# Reading a minibinder interface with PTS sugar transporter subunit IIB

The target, PTS sugar transporter subunit IIB from Mediterraneibacter: MQGRPVKILIACGSGIATSTLAAQGVREICEERGIEAVIQKSNMSEVMSKASQVDIVFTTNMYREELPVPLMSVTALITGIGEEAVKKKCGDLLEEVASKI

The starting design, an 89-residue minibinder: SRRRISLEAAFRIMASAIQEELGLSPEEVRRAAERLARLVPRESPEVDLEEVERAVAEVMRRRGEGLSREELLAYVVEVFEELVERALR

Structure prediction before any mutation:
């Protein structure tokens, strides 16, 4: 049982529709896995400054800087390409993160 | 240029230009383009073909930078999002 909600940052480019779809996909994964989560969205320029305030970062754009928390691409949630595999990996990573907080 | 194309066609052109590096079939490109086009919040805006050609050059430049397929796809989506933003202004 996790002790508090997982703090999730979803970093997207300029597209509001893509960030909304990515956030919805992550939320559904959390619901399916029984993970309580608080989801915050940002643009890509804010990622470094906000990463220290969250438990995990998901991106829909390319991001290659190292962060103090786990980072995973969820572009598949918006394109549909490889979506099933990404849903599994995302859920597994969220469970791991939730077990450590 | 006076030639304008749909955003769906723009994505298909961009992704097809680096299809081998992305590891995508033509069908996967088409399906992704359709999915992304439905995310645009209003009537199907069009873009100048010249802007699409510049976007293609941008994605092709990144082929040689050692990006994984996942990273390259994310970059294609990023460039596409910028094109959408300009088209909606």
């Amino acid at each position: 049982m996790q002790g508090r909600p997982v703090k999730i940052l979803i970093a997207c480019g300029s597209g509001i529709a893509t960030s909304t779809l990515a956030a919805q996909g992550v939320r559904e994964i959390c619901e399916e896995r029984g993970i309580e989560a608080v989801i915050q969205k940002s643009n890509m320029s804010e990622v470094m400054s906000k990463a220290s305030q969250v438990d995990i970062v998901f991106t829909t754009n390319m991001y290659r800087e190292e962060l103090p928390v786990p980072l995973m691409s969820v572009t598949a949630l918006i394109t549909g390409i490889g979506e099933e595999a990404v849903k599994k990996k995302c859920g597994d990573l969220l469970e791991e993160v939730a077990s450590k907080i | 240029s006076r030639r304008r194309i749909s955003l769906e066609a723009a994505f298909r052109i961009m992704a097809s230009a680096i299809q081998e590096e992305l590891g995508l079939s033509p069908e996967e490109v088409r399906r992704a383009a359709e999915r992304l086009a439905r995310l645009v919040p209003r009537e199907s805006p069009e873009v100048d073909l010249e802007e699409v050609e510049r976007a293609v050059a941008e994605v092709m430049r990144r082929r040689g930078e050692g990006l994984s397929r996942e990273e390259l796809l994310a970059y294609v989506v990023e460039v596409f999002e910028e094109l959408v933003e300009r088209a909606l202004r």

The site has three parts. Target T75 to E83 is a largely helical stretch that includes the hydrophobic I78 and I81, and it meets binder helices 2 and 4. A target loop carrying N61, M62 and R64 faces helix 4 and the loop before it. Target S14 to L21 runs from a glycine-rich loop into a helix, near the far end of helix 4.

All structures and binding outcomes here come from computation, not measurement. Each design adds one mutation to the incumbent, the best design so far, which is replaced only when a design is predicted to beat it.

## Helix 2 and the loop before helix 4

The binder is altered by R to Y at position 35, and its predicted grip on the target loosens. In the incumbent, R35 hydrogen-bonds to the backbone of target L77 and I78, lies against I78, T79 and G80, and forms a salt bridge with E83. The mutant cannot be placed reliably, so its contacts are unknown. Tyrosine lacks both the charge and the multiple hydrogen-bond donors of arginine, which probably explains the loss.

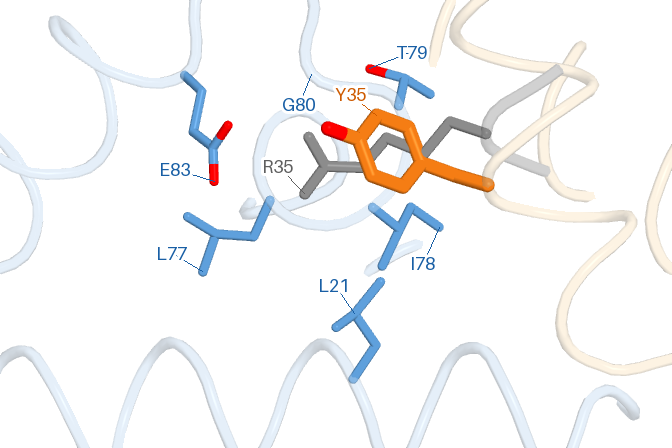
R to Y at position 35, laid onto the earlier design's pose near target L77, I78 and E83, with the old side chain gray, the new one orange and target residues blue. In every panel, a dashed line is a polar contact in that particular model; the discussion ignores those that don't recur across predictions.

With L to F at position 67, modelled binding is preserved. This loop residue rests against target M62 and R64 as either leucine or phenylalanine. The spot seems to accept a larger hydrophobic group without rewarding it, and L67 stays.

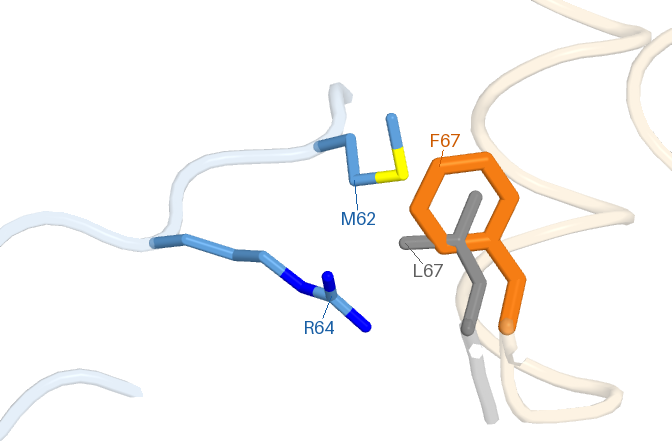
L to F at position 67, beside target M62 and R64.

In the design with L to N at position 36, predicted recognition of the target is poorer than in the incumbent. L36, in helix 2, only grazes target I78 and T79, yet the mutant has no dependable binding geometry. A polar amide may suit this hydrophobic neighbourhood badly, and asparagine is also a weaker helix former than leucine.

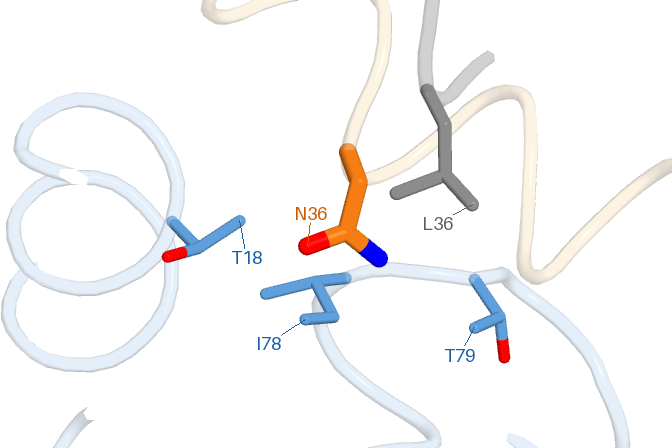
L to N at position 36, laid onto the earlier design's pose near target I78 and T79.

## The face of helix 4

With E to P at position 71, the binder is expected to underperform the incumbent. E71 leans on target M62 and R64 and pairs with the charge of R64. Proline cannot make that salt bridge, and it constrains the backbone early in helix 4. Either effect could explain why the complex becomes uncertain.

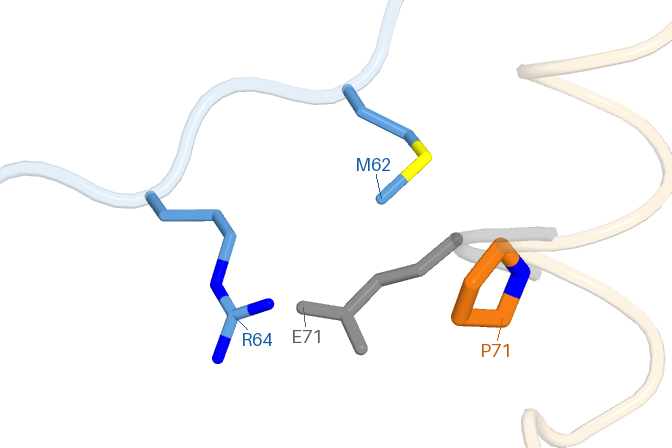
E to P at position 71, with target M62 and R64.

A to L at position 74 produces looser computed binding than the incumbent's. The methyl group of A74 sits against target N61 and M62, whereas the leucine design yields no trustworthy arrangement. A side chain that forks close to the helix may be hard to fit here.

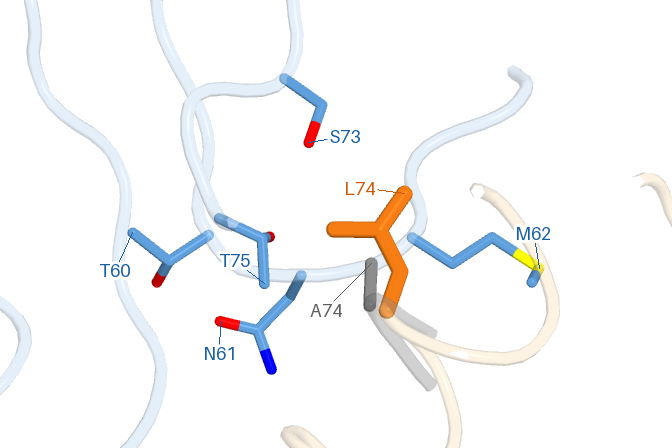
A to L at position 74, near target N61, M62, S73 and T75.

The binder next receives L to S at position 73, which weakens its predicted hold. L73 supplies hydrophobic contact with target T75 and I81. Serine is too short and polar to cover the same surface, a likely reason why the mutant's placement is unresolved.

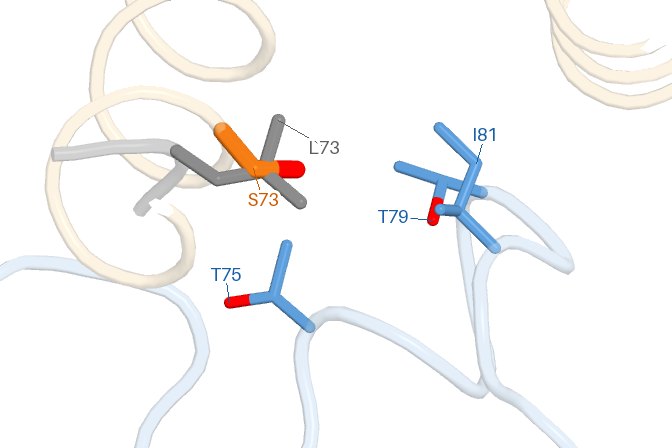
L to S at position 73, with target T75, T79 and I81.

With E to H at position 81, modelled binding is diminished. Binder E81 hydrogen-bonds to target T18 and N61, linking two parts of the site. No convincing complex emerges with histidine, whose ring presumably cannot reproduce the reach and acceptor geometry of a carboxylate. The starting design remains the incumbent.

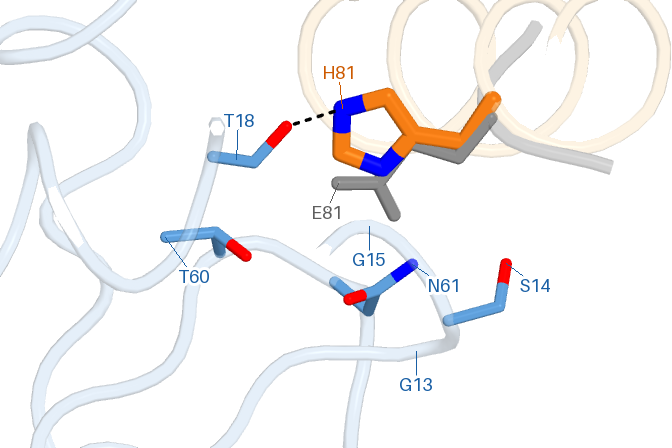
E to H at position 81, among target G13, S14, T18 and N61.

## Side chains facing target I78 and M62

In the design with L to M at position 36, predicted recognition is about equal to the incumbent's. Methionine makes fuller contact with target I78 and T79 than leucine does. Elsewhere, binder E81 and V84 gain contact with target I16, while E81 stops resting against T18. The added contacts bring no clear benefit, and the mutation is not kept.

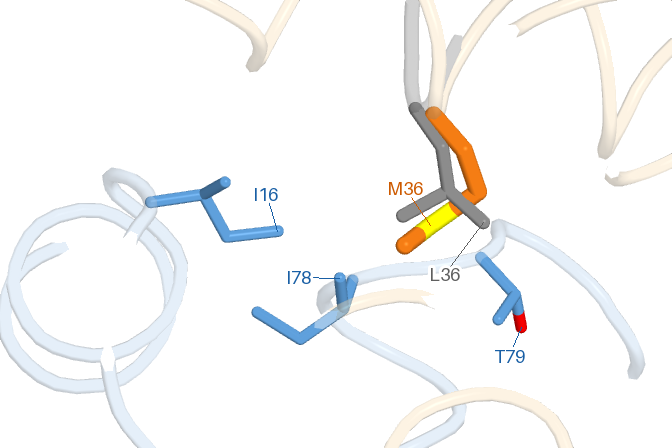
L to M at position 36, with target I16, I78 and T79.

With A to M at position 74, the binder is expected to track the incumbent closely. M74 retains target N61 and M62 and extends to S73 and T75. Size alone therefore cannot explain the leucine result; an unbranched, flexible chain can probably find room that a branched one cannot. A74 stays.

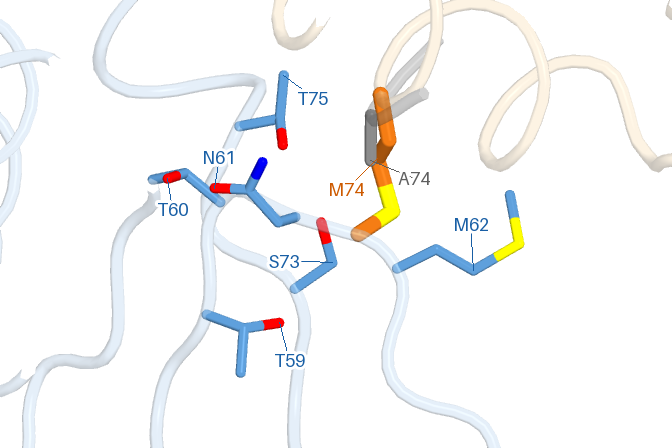
A to M at position 74, near target N61, M62, S73 and T75.

## The periphery

I to V at position 5 produces tighter predicted binding, and this design becomes the incumbent. Neither residue has a lasting contact with the target from this loop near the binder's N-terminus. Binder L36 now settles against target I78, so a subtle shift in the fold is possible, but the contacts do not really explain the gain.

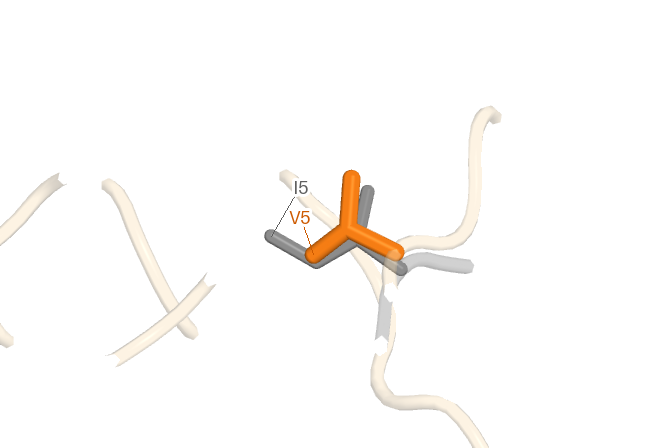
I to V at position 5, with no target residue close enough to be drawn.

The new incumbent is altered by R to K at position 62, and its computed grip stays much as it was. Both side chains, in helix 3, only brush target M62, although binder E71 loses its contact with that methionine. Exchanging one positive residue for another at the rim appears to matter little, and R62 is retained.

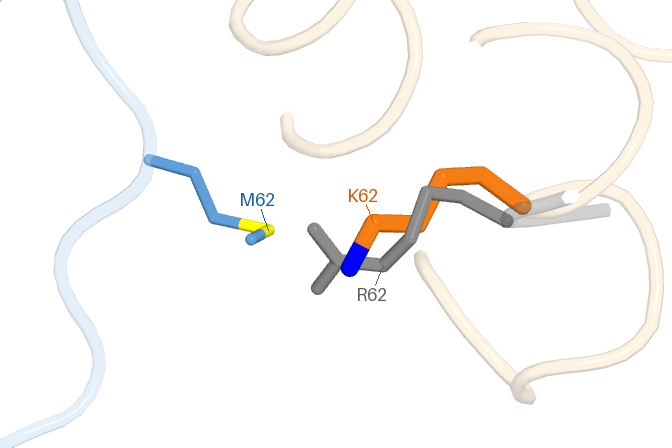
R to K at binder position 62, beside target M62.

## Helices 2 and 4 across the site

With E to Q at position 78, modelled binding is enhanced, and the mutation joins V5 in the incumbent. Both side chains lie against target N61. Further along helix 4, binder E81 gains contact with target G13 and V84 with G15, while E71 loses M62. Glutamine keeps the shape of glutamate without the charge, which may suit the neutral N61 and ease repulsion from binder E81, one turn away.

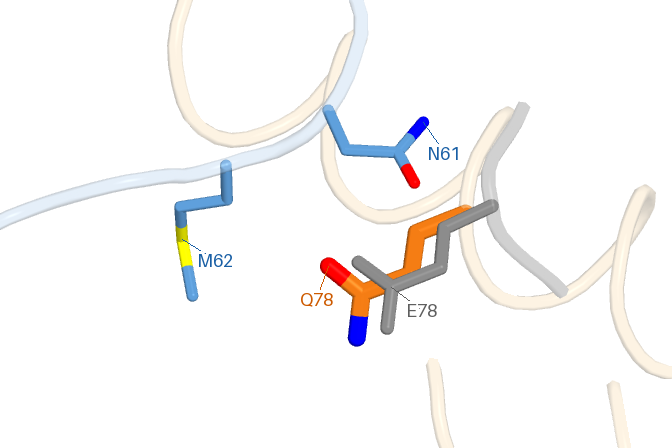
E to Q at position 78, with target N61 and M62.

In the design with A to S at position 32, predicted recognition is poorer than in the incumbent. A32, in helix 2, touches target T79 and I81. Serine keeps the I81 contact and hydrogen-bonds to the T79 backbone, while binder V84 loses target G15. A new hydrogen bond need not be a net gain: it may fail to repay the cost of taking a hydroxyl out of water beside an isoleucine.

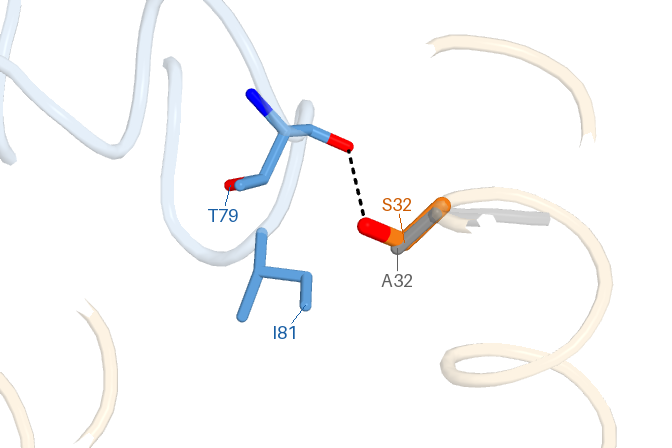
A to S at position 32, next to target T79 and I81.

With A to E at position 74, the binder is expected to fall far behind the incumbent. E74 keeps target N61 and M62, adds T75 and hydrogen-bonds to S73. Elsewhere, binder V40, L73 and V84 lose their contacts with target I16, T79 and G15, respectively. Methionine reaches the same target residues without such a penalty, albeit in an earlier background. The likely problem is therefore a charge confined among neutral neighbours.

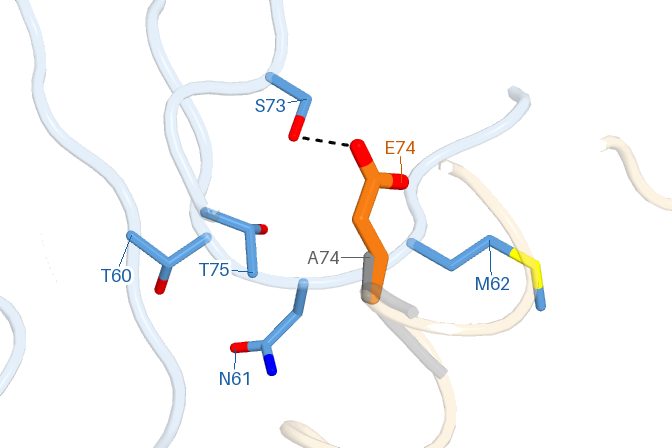
A to E at position 74, near target N61, M62, S73 and T75.

L to M at position 36, now made alongside V5 and Q78, produces tighter computed binding and is carried forward. L36 contacts target I78, and M36 reaches both I78 and T79, although binder V84 loses target G15. A long, flexible nonpolar chain plausibly fits this surface better. The same mutation is neutral in the starting design, so its value seems to depend on the background; whether V5, Q78 or both are responsible is not resolved.

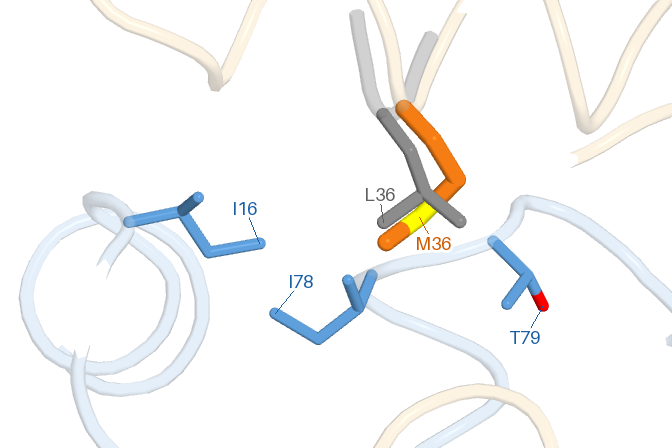
L to M at position 36 in the design carrying V5 and Q78, with target I16, I78 and T79.

The binder is altered by E to R at position 85, which tightens its predicted grip, and the mutation is kept. E85, late in helix 4, hydrogen-bonds to target S14. R85 bonds to both the side chain and the backbone of S14 and also lies against it. Arginine's reach and hydrogen-bond donors probably suit this loop well enough to outweigh two losses: binder V40's contact with target I16 and binder E81's hydrogen bond to target T18.

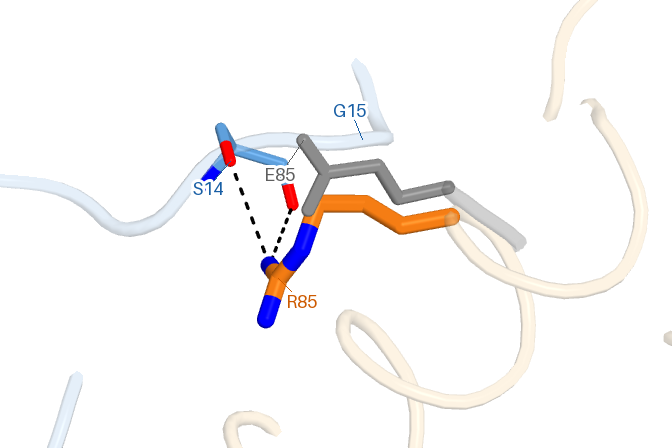
E to R at position 85, beside target S14 and G15.

## The whole interface

The best design overall carries I to V at position 5, L to M at position 36, E to Q at position 78 and E to R at position 85. It is predicted to bind far better than the starting design, with a confidently modelled interface.

Its sequence: SRRRVSLEAAFRIMASAIQEELGLSPEEVRRAAERMARLVPRESPEVDLEEVERAVAEVMRRRGEGLSREELLAYVVQVFEELVRRALR

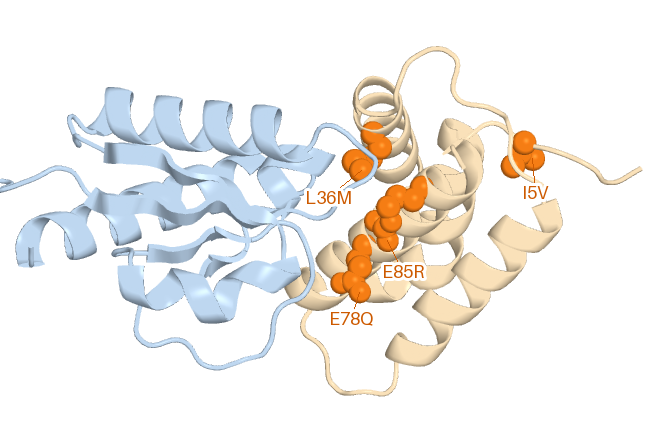
The whole final complex, with the target pale blue, the binder pale orange and the side chains that differ from the start shown as orange spheres.

Along the target's T75 to E83 stretch, the predictions favor arginine at binder position 35, where it meets both backbone groups and target E83. Around it they favor nonpolar side chains: alanine at 32, methionine at 36 and leucine at 73. The polar replacements tried at these three positions all lower predicted binding.

Facing target N61, M62 and R64, they favor glutamate over proline at binder position 71 and neutral glutamine at 78. Position 67 accepts leucine or phenylalanine. Position 74 accepts alanine or flexible methionine, but branched leucine and especially charged glutamate are best avoided.

Near the target's glycine-rich loop, they favor glutamate over histidine at binder position 81, where it bonds to target N61, and arginine at 85 to engage target S14. Valine at binder position 5 is also preferred, although it makes no steady contact with the target.